# Side-chain swaps in a nanobody against gamma-glutamylcyclotransferase

The target is a gamma-glutamylcyclotransferase from Gammaproteobacteria, or possibly one domain of that protein. Its site for the nanobody is mostly helical and mixes aromatic and aliphatic side chains with charged ones.

Target sequence: MTPNSAPRLALFAYGSLRERKVQRWLFGRAVPATPDSVQGACCRWVDDLDADLFRLTGQRGYPMLWLDANTPTCIDGERLRLSAAGLQRADAYEGDAYRREVVQLRSGHRAWVYVEARRARR

Starting nanobody: QVQLVESGGGLVQAGGSLRLSCAASGRISSKASMGWFRQAPGKEREFVAVVKLLFGDTDYAHSVKGRFTISRDNAKNTVYLQMNSLKPEDTAVYYCAVGLIPDIGGDFDYWGQGTQVTVSS

Co-folded model of the target and the binder:
């Protein structure tokens, strides 16, 4: 492996990006996914009356995660292997409510995770 | 609660062109697709073209690729179908549709009333 071909970090997904239908629509195909979890994170449900989100997920909201080193809580999800272009598309899909941070998952792998954009890491 | 209104259909000679429009009223998620389907008499409705609103990705039925172009006006929630090199087999009622992350070929939530396109030889 050369420096120009270094592996890209996976994306840790804990919401609708885990869904195969979403992946096919957004990326053109389902992507490789492996179960994992993030420790030291909190998650809350954001209630959302957007009918489109409810139809997509069957739920009236979406998860919003933030990092908190003081909590023993783990959040379950999957590592998604995405191209650089795929990650850019995921950014647009998640929108302005989120920002990406790098974390070390419980597996030991480092990965991107979408977190609440207006919340500082603790 | 999306309403769709198609326009631009009509009678045209083979080899000619038409441009269909579909104006959407109401709220449309950036996570939606807008597209065109058609149904000829005695046949099942078939996919024609789609655009994904988030990035503008397009896809086409094989039978129209290279002849038809789907496009959109982001500011007006309107999509267009430019139909060139029309053939008699393109004769059908054309329907505009909107779906939230639809599967290819059918899982659309809202449909227009359709506009007739007739291509004479």
């Amino acid at each position: 492996m050369t420096p120009n071909s270094a592996p890209r970090l996976a994306l840790f997904a804990y919401g609708s990006l885990r869904e195969r239908k979403v992946q096919r629509w957004l990326f053109g195909r389902a992507v490789p996914a492996t179960p994992d979890s993030v420790q030291g994170a909190c998650c809350r449900w954001v209630d959302d009356l957007d009918a489109d989100l409810f139809r997509l997920t069957g739920q009236r909201g979406y998860p919003m995660l933030w990092l908190d080193a003081n909590t023993p809580t783990c959040i379950d999800g999957e590592r998604l292997r995405l191209s650089a272009a795929g990650l850019q598309r995921a950014d647009a899909y998640e929108g302005d409510a989120y920002r990406r941070e790098v974390v070390q998952l419980r597996s030991g792998h480092r990965a991107w995770v979408y977190v609440e954009a207006r919340r500082a890491r603790r | 609660q999306v309403q769709l209104v198609e326009s631009g259909g009509g009678l045209v000679q083979a080899g000619g062109s038409l441009r269909l429009s579909c104006a959407a009223s109401g709220r449309i998620s950036s996570k939606a697709s807008m597209g065109w389907f058609r149904q000829a008499p005695g046949k099942e409705r078939e996919f024609v073209a789609v655009v994904k609103l988030l990035f503008g990705d397009t896809d086409y039925a094989h039978s129209v690729k290279g002849r038809f172009t789907i496009s959109r006006d982001n500011a007006k929630n309107t999509v267009y179908l430019q139909m060139n090199s029309l053939k008699p087999e393109d004769t059908a009622v054309y329907y505009c549709a909107v779906g939230l992350i639809p599967d290819i070929g059918g899982d659309f939530d809202y449909w227009g009333q359709g506009t007739q396109v007739t291509v004479s030889s």

Every structure and every effect on binding described here is computed, not measured.

In the starting model, all three binding loops reach the target. In CDR1, binder S33 hydrogen-bonds to target W25, and binder K52 and L54 from CDR2 and I101 from CDR3 lie against the same tryptophan. Binder R27, D57, D107 and D109 form salt bridges with target D50, R89, K21 and R55, respectively.

Each design is made from the incumbent, the best design so far, and is compared with it. Swaps always refer to the binder.

## K31R/D109A

Binder K31 in CDR1 rests on target Y93, while D109 in CDR3 lies along target R55 and pairs with its charge. Together the swaps are predicted to be neutral, so the starting nanobody remains the incumbent.

R31 keeps the contact with target Y93 and adds a hydrogen bond to its backbone. A109 gives up the salt bridge and meets target L56, and the backbone of binder Q1 bonds to target D52. Either the gains offset the loss, or that salt bridge matters little.

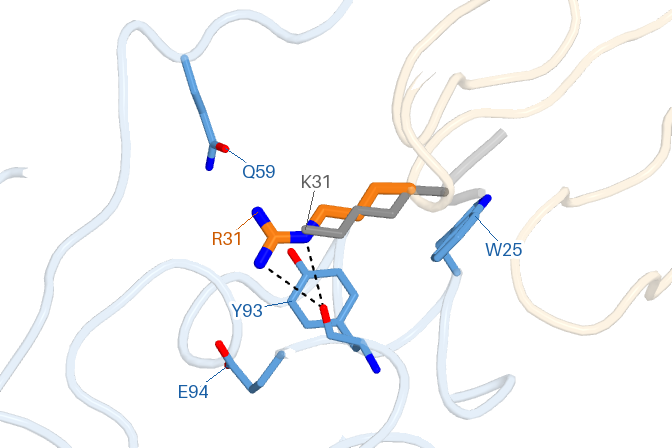
K31R, with the old side chain in gray, the new one in orange, and target residues including W25, Y93 and E94 in blue. In every panel, a dashed line is a polar contact in that particular model; the description keeps to bonds found in a majority of the models.

## K52Y/I101F

Binder K52 presses against target W25 and hydrogen-bonds to its backbone, and I101 contacts target K21, V22, W25 and L56. With aromatic rings at both positions, computed binding goes down sharply, and the design is dropped.

The model cannot place this nanobody reliably, so there are no new contacts to read. A rigid tyrosine may be unable to reproduce the flexible lysine's backbone bond, though this pair does not separate the two swaps.

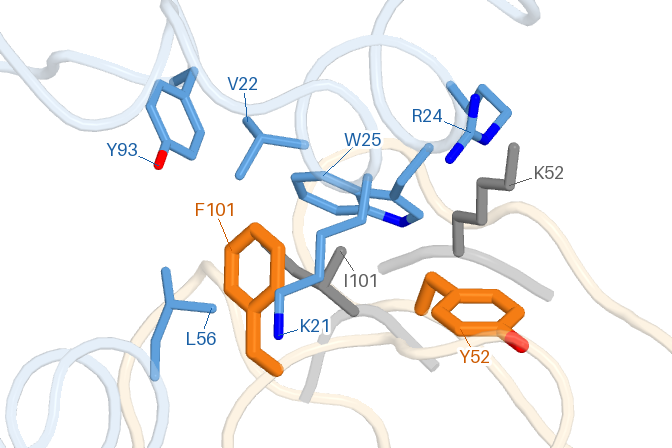
K52Y/I101F, shown with target K21, V22, R24, W25, L56 and Y93.

## D57E/D109F

Both aspartates form salt bridges, binder D57 with target R89 and binder D109 with target R55. The design comes out behind in the prediction, and the incumbent stands.

E57 retains its bridge, and F109 lies across target R55 and L56 with no charge to offer. Meanwhile binder I101 loses contact with target V22 and W25. That loosened hydrophobic contact may explain the decline, and either swap could cause it.

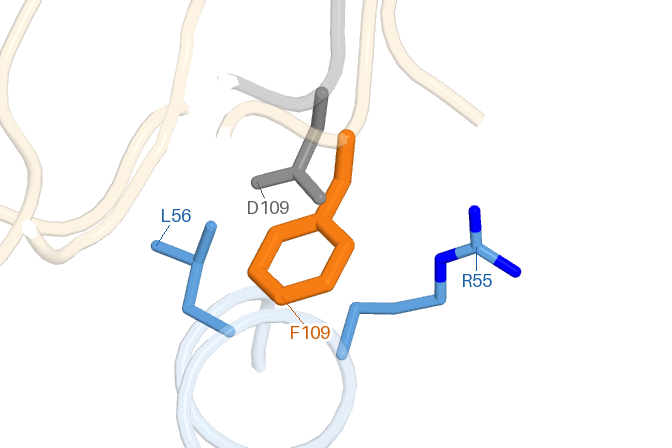
D109F beside target R55 and L56.

## L54P/D107R

In CDR2, L54 nestles among target W25, A92 and Y93, and in CDR3, D107 pairs with target K21. This design is far less likely to bind, by the model, and is set aside.

No dependable pose emerges, and both swaps are plausible causes. Proline shortens a hydrophobic side chain and restricts the backbone, while arginine puts a positive charge where a negative one faced a lysine.

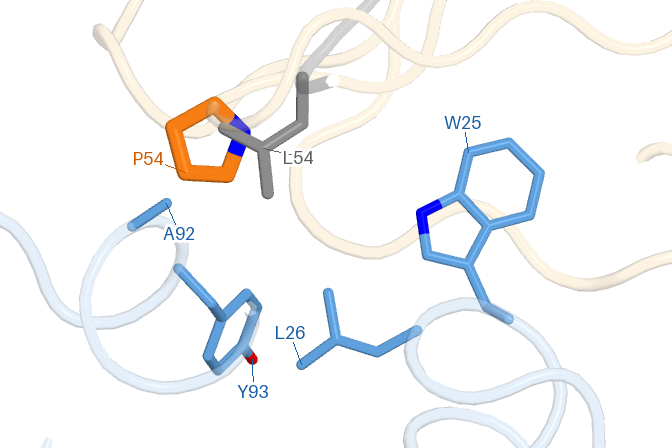
L54P with target W25, L26, A92 and Y93.

## S29N/L100Q

Binder S29 in CDR1 sits against target D52, and L100 in CDR3 only grazes target L53, R55 and L56. The result is predicted to bind much more weakly, and neither swap is kept.

Its placement on the target is uncertain, and the modest original contacts do not explain so large a loss. One of these residues may help its loop hold its shape.

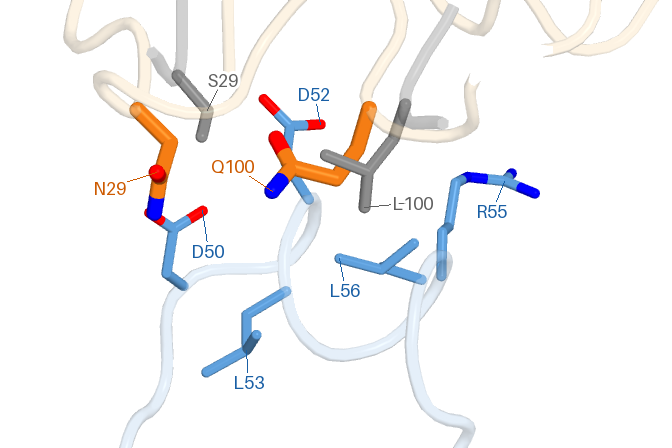
S29N/L100Q near target D50, D52, L53, R55 and L56.

## A32S/I101Y

A32 in CDR1 brushes target W25, while binder I101 occupies the patch formed by target K21, V22, W25 and L56. The pair comes out ahead in the prediction, and this design becomes the incumbent.

The nanobody shifts on the target. S32 still only brushes target W25, but Y101 now hydrogen-bonds to target D50 and leans on target L53. Binder P102 takes over contact with target V22 and W25, and binder D103 approaches the like-charged target E19. Adding a polar bond while keeping the patch covered may outweigh that repulsion, although neither swap can be credited alone.

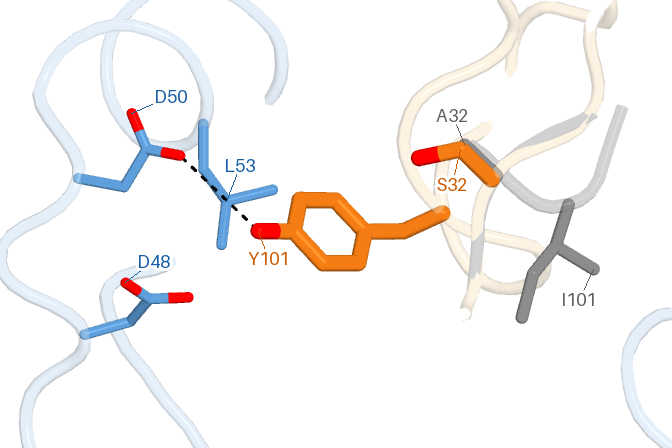
A32S/I101Y, with the old binder laid onto the new pose beside target D48, D50 and L53.

## F55L/I104R

F55 in CDR2 lies against target R89 and A92. I104 in CDR3 touches target L53 and T57, and its backbone bonds to target K21. Computed binding goes up, and the incumbent now carries A32S/F55L/I101Y/I104R.

The pose moves again. L55 stays on target R89, and R104 has no lasting contact with the target. Binder Y101 leaves target D50 and L53 for target K21, V22 and W25, while binder K31 loses a bond to the backbone of target Y93. Seating the tyrosine on the hydrophobic patch may help, but which swap drives the gain is unresolved.

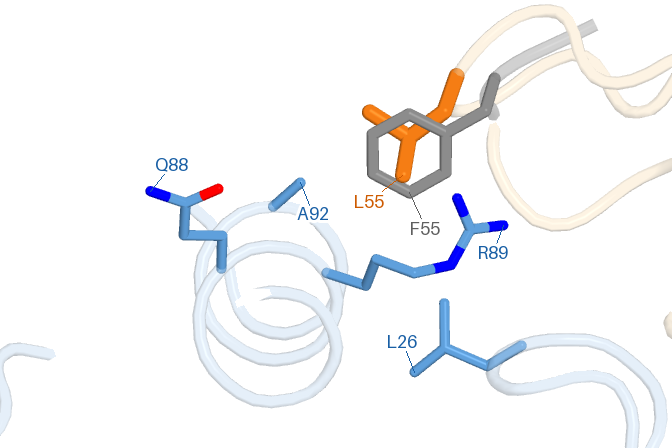
F55L with target L26, Q88, R89 and A92.

## L55G

This swap removes the binder side chain resting on target R89. It is predicted to be deleterious, so leucine stays.

G55 makes no steady contact. Binder V2 and Y110 pick up target L53, but binder K52 comes near target R89, another positive charge. Position 55 probably needs a side chain to cover this surface, and glycine may also make CDR2 too flexible.

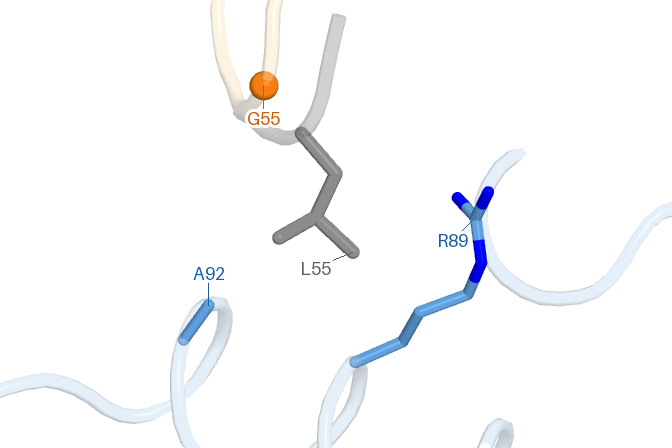
L55G beside target R89 and A92.

## S33K/D107G

Binder S33 hydrogen-bonds to target W25, and binder D107 forms the salt bridge to target K21. The design falls far behind in the prediction and is discarded.

The model finds no trustworthy arrangement for the complex. Lysine may be too long for the serine's space, and glycine cannot pair with a charge, so either could contribute.

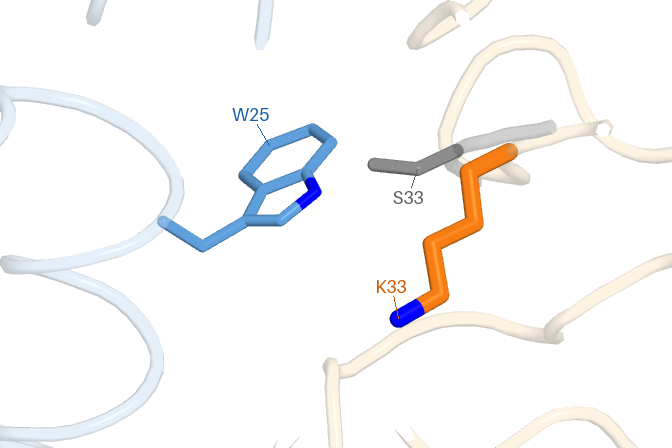
S33K next to target W25.

## S33V

Here the serine that bonds to target W25 changes alone. Computed binding drops steeply, and the incumbent keeps S33.

V33 makes only glancing contact with the tryptophan, and the nanobody changes position. Valine has no hydroxyl and branches close to the backbone, so the likely costs are the missing hydrogen bond and extra bulk in a tight spot.

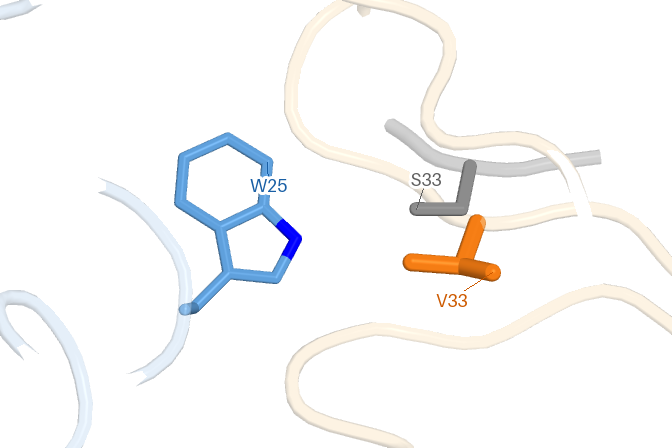
S33V with target W25.

## S33G/L55Y

Binder S33 supplies its hydrogen bond to target W25, and binder L55 contacts target R89. This combination is predicted to bind more weakly and is not carried forward.

G33 loses steady contact, Y55 spans target R89 and A92, and binder D107 settles against target K21. The missing serine bond is again a plausible cause. The loss is milder than with valine, perhaps because glycine crowds nothing or because the tyrosine partly compensates.

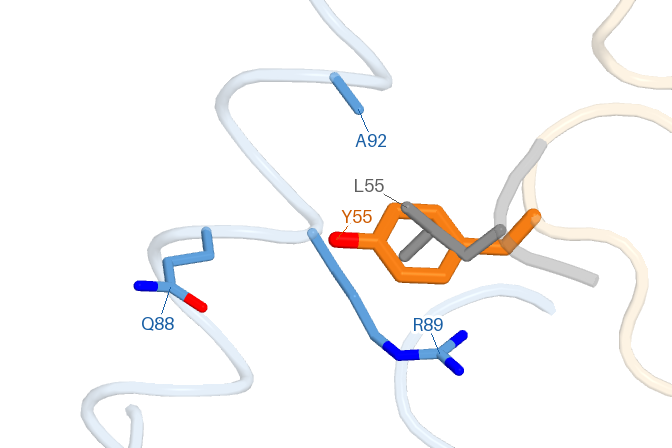
L55Y alongside target Q88, R89 and A92.

## L55P/Y101F

In the incumbent, L55 rests on target R89, while Y101 contacts target K21, V22, W25 and Y93 and hydrogen-bonds to the last of these. By the model, the new design is much less likely to bind, and the incumbent holds.

The pose shifts, with P55 now against target W25 and off R89. F101 keeps the tyrosine's neighbors but lacks its hydrogen bond. Proline may distort CDR2, though this design alone cannot distinguish that from loss of the hydroxyl.

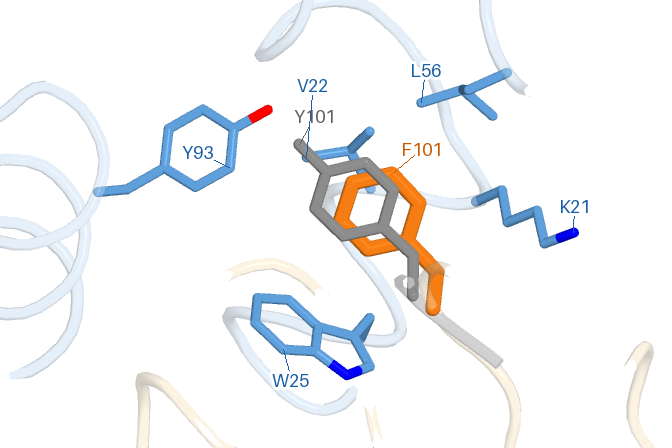
Y101F among target K21, V22, W25, L56 and Y93.

## Y101I

The binder tyrosine on target K21, V22, W25 and Y93 reverts to the original isoleucine. The swap is predicted to be neutral, and the incumbent retains Y101.

I101 still covers target K21, V22 and W25 and trades Y93 for L56, while binder K31 regains its bond to the backbone of target Y93. In this background, the patch appears to accept an aliphatic side chain as readily as a ring. That cautions against assigning the earlier A32S/I101Y gain to tyrosine alone.

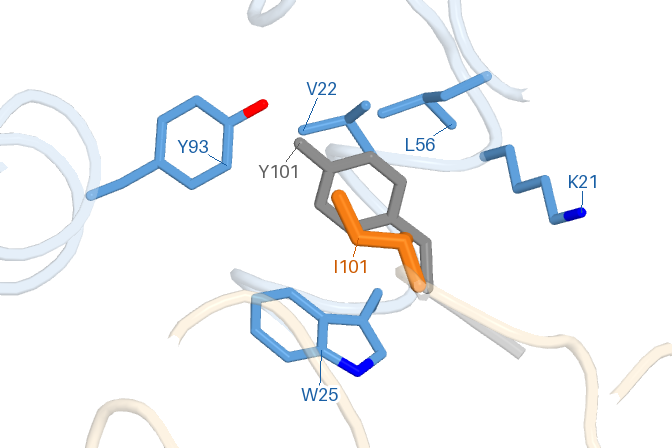
Y101I with target K21, V22, W25, L56 and Y93.

## P102A

In the incumbent's pose, P102 in CDR3 only skims target W25. The alanine version is predicted to bind more tightly and becomes the incumbent.

The backbone of A102 hydrogen-bonds to target W25, and binder D107 now also lies against target K21. Proline has no backbone NH and limits the shapes a loop can take. Replacing it probably frees the backbone to make the new bond, which shows how a smaller side chain can improve a modelled interface.

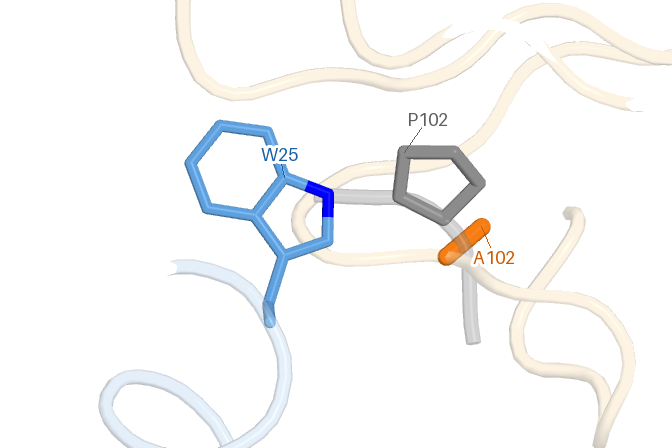
P102A beside target W25.

## Y101F

This swap removes only the hydroxyl of binder Y101, which bonds to target Y93 while the ring contacts target K21, V22, W25 and Y93. Computed binding is essentially unchanged, and the incumbent stays.

F101 preserves the ring's contacts without the hydrogen bond, suggesting that hydrophobic coverage is what counts here. It also points to L55P and K52Y as the likelier causes of the earlier losses involving F101, although those designs had different backgrounds.

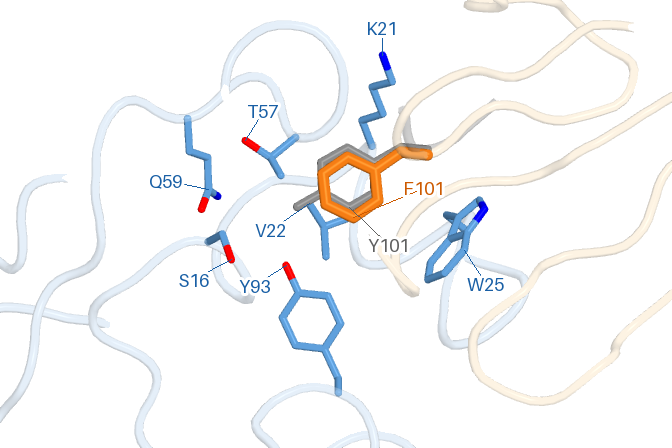
Y101F with target residues including K21, V22, W25 and Y93.

## A32S/F55L/I101Y/P102A/I104R

The best design overall carries these five swaps and comes out far ahead of the starting nanobody in the prediction, with a confidently modelled interface.

Final nanobody: QVQLVESGGGLVQAGGSLRLSCAASGRISSKSSMGWFRQAPGKEREFVAVVKLLLGDTDYAHSVKGRFTISRDNAKNTVYLQMNSLKPEDTAVYYCAVGLYADRGGDFDYWGQGTQVTVSS

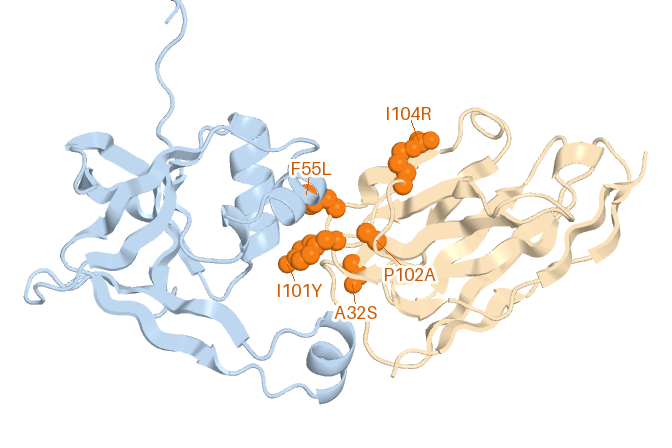
The whole final complex, with the target in pale blue, the binder in pale orange, and the side chains that differ from the start as orange spheres.

## What the target wants from a binder

The predictions favor a binder that surrounds target W25 with hydrogen bonds and hydrophobic contact. Binder position 33 does best as serine, since every design replacing it loses ground. At binder position 102, alanine is favored over proline, apparently because it permits a backbone bond. Binder K52 and L54 also hold the tryptophan and look worth keeping, though each is changed only as part of a pair.

Binder position 101 suits a sizeable hydrophobic side chain over target K21, V22 and W25, with tyrosine, phenylalanine and isoleucine performing alike. Position 55 favors a side chain such as leucine against target R89 and A92. The best model also retains the acidic binder residues D57 and D107 opposite target R89 and K21. The separate contributions of binder S32 and R104 remain unknown.

The predictions most directly disfavor valine at binder position 33 and glycine at 55. With less certainty, because the evidence comes from paired swaps, they also argue against proline at 54 or 55, tyrosine at 52, removing or reversing the charge at 107, and the combinations S29N/L100Q and D57E/D109F.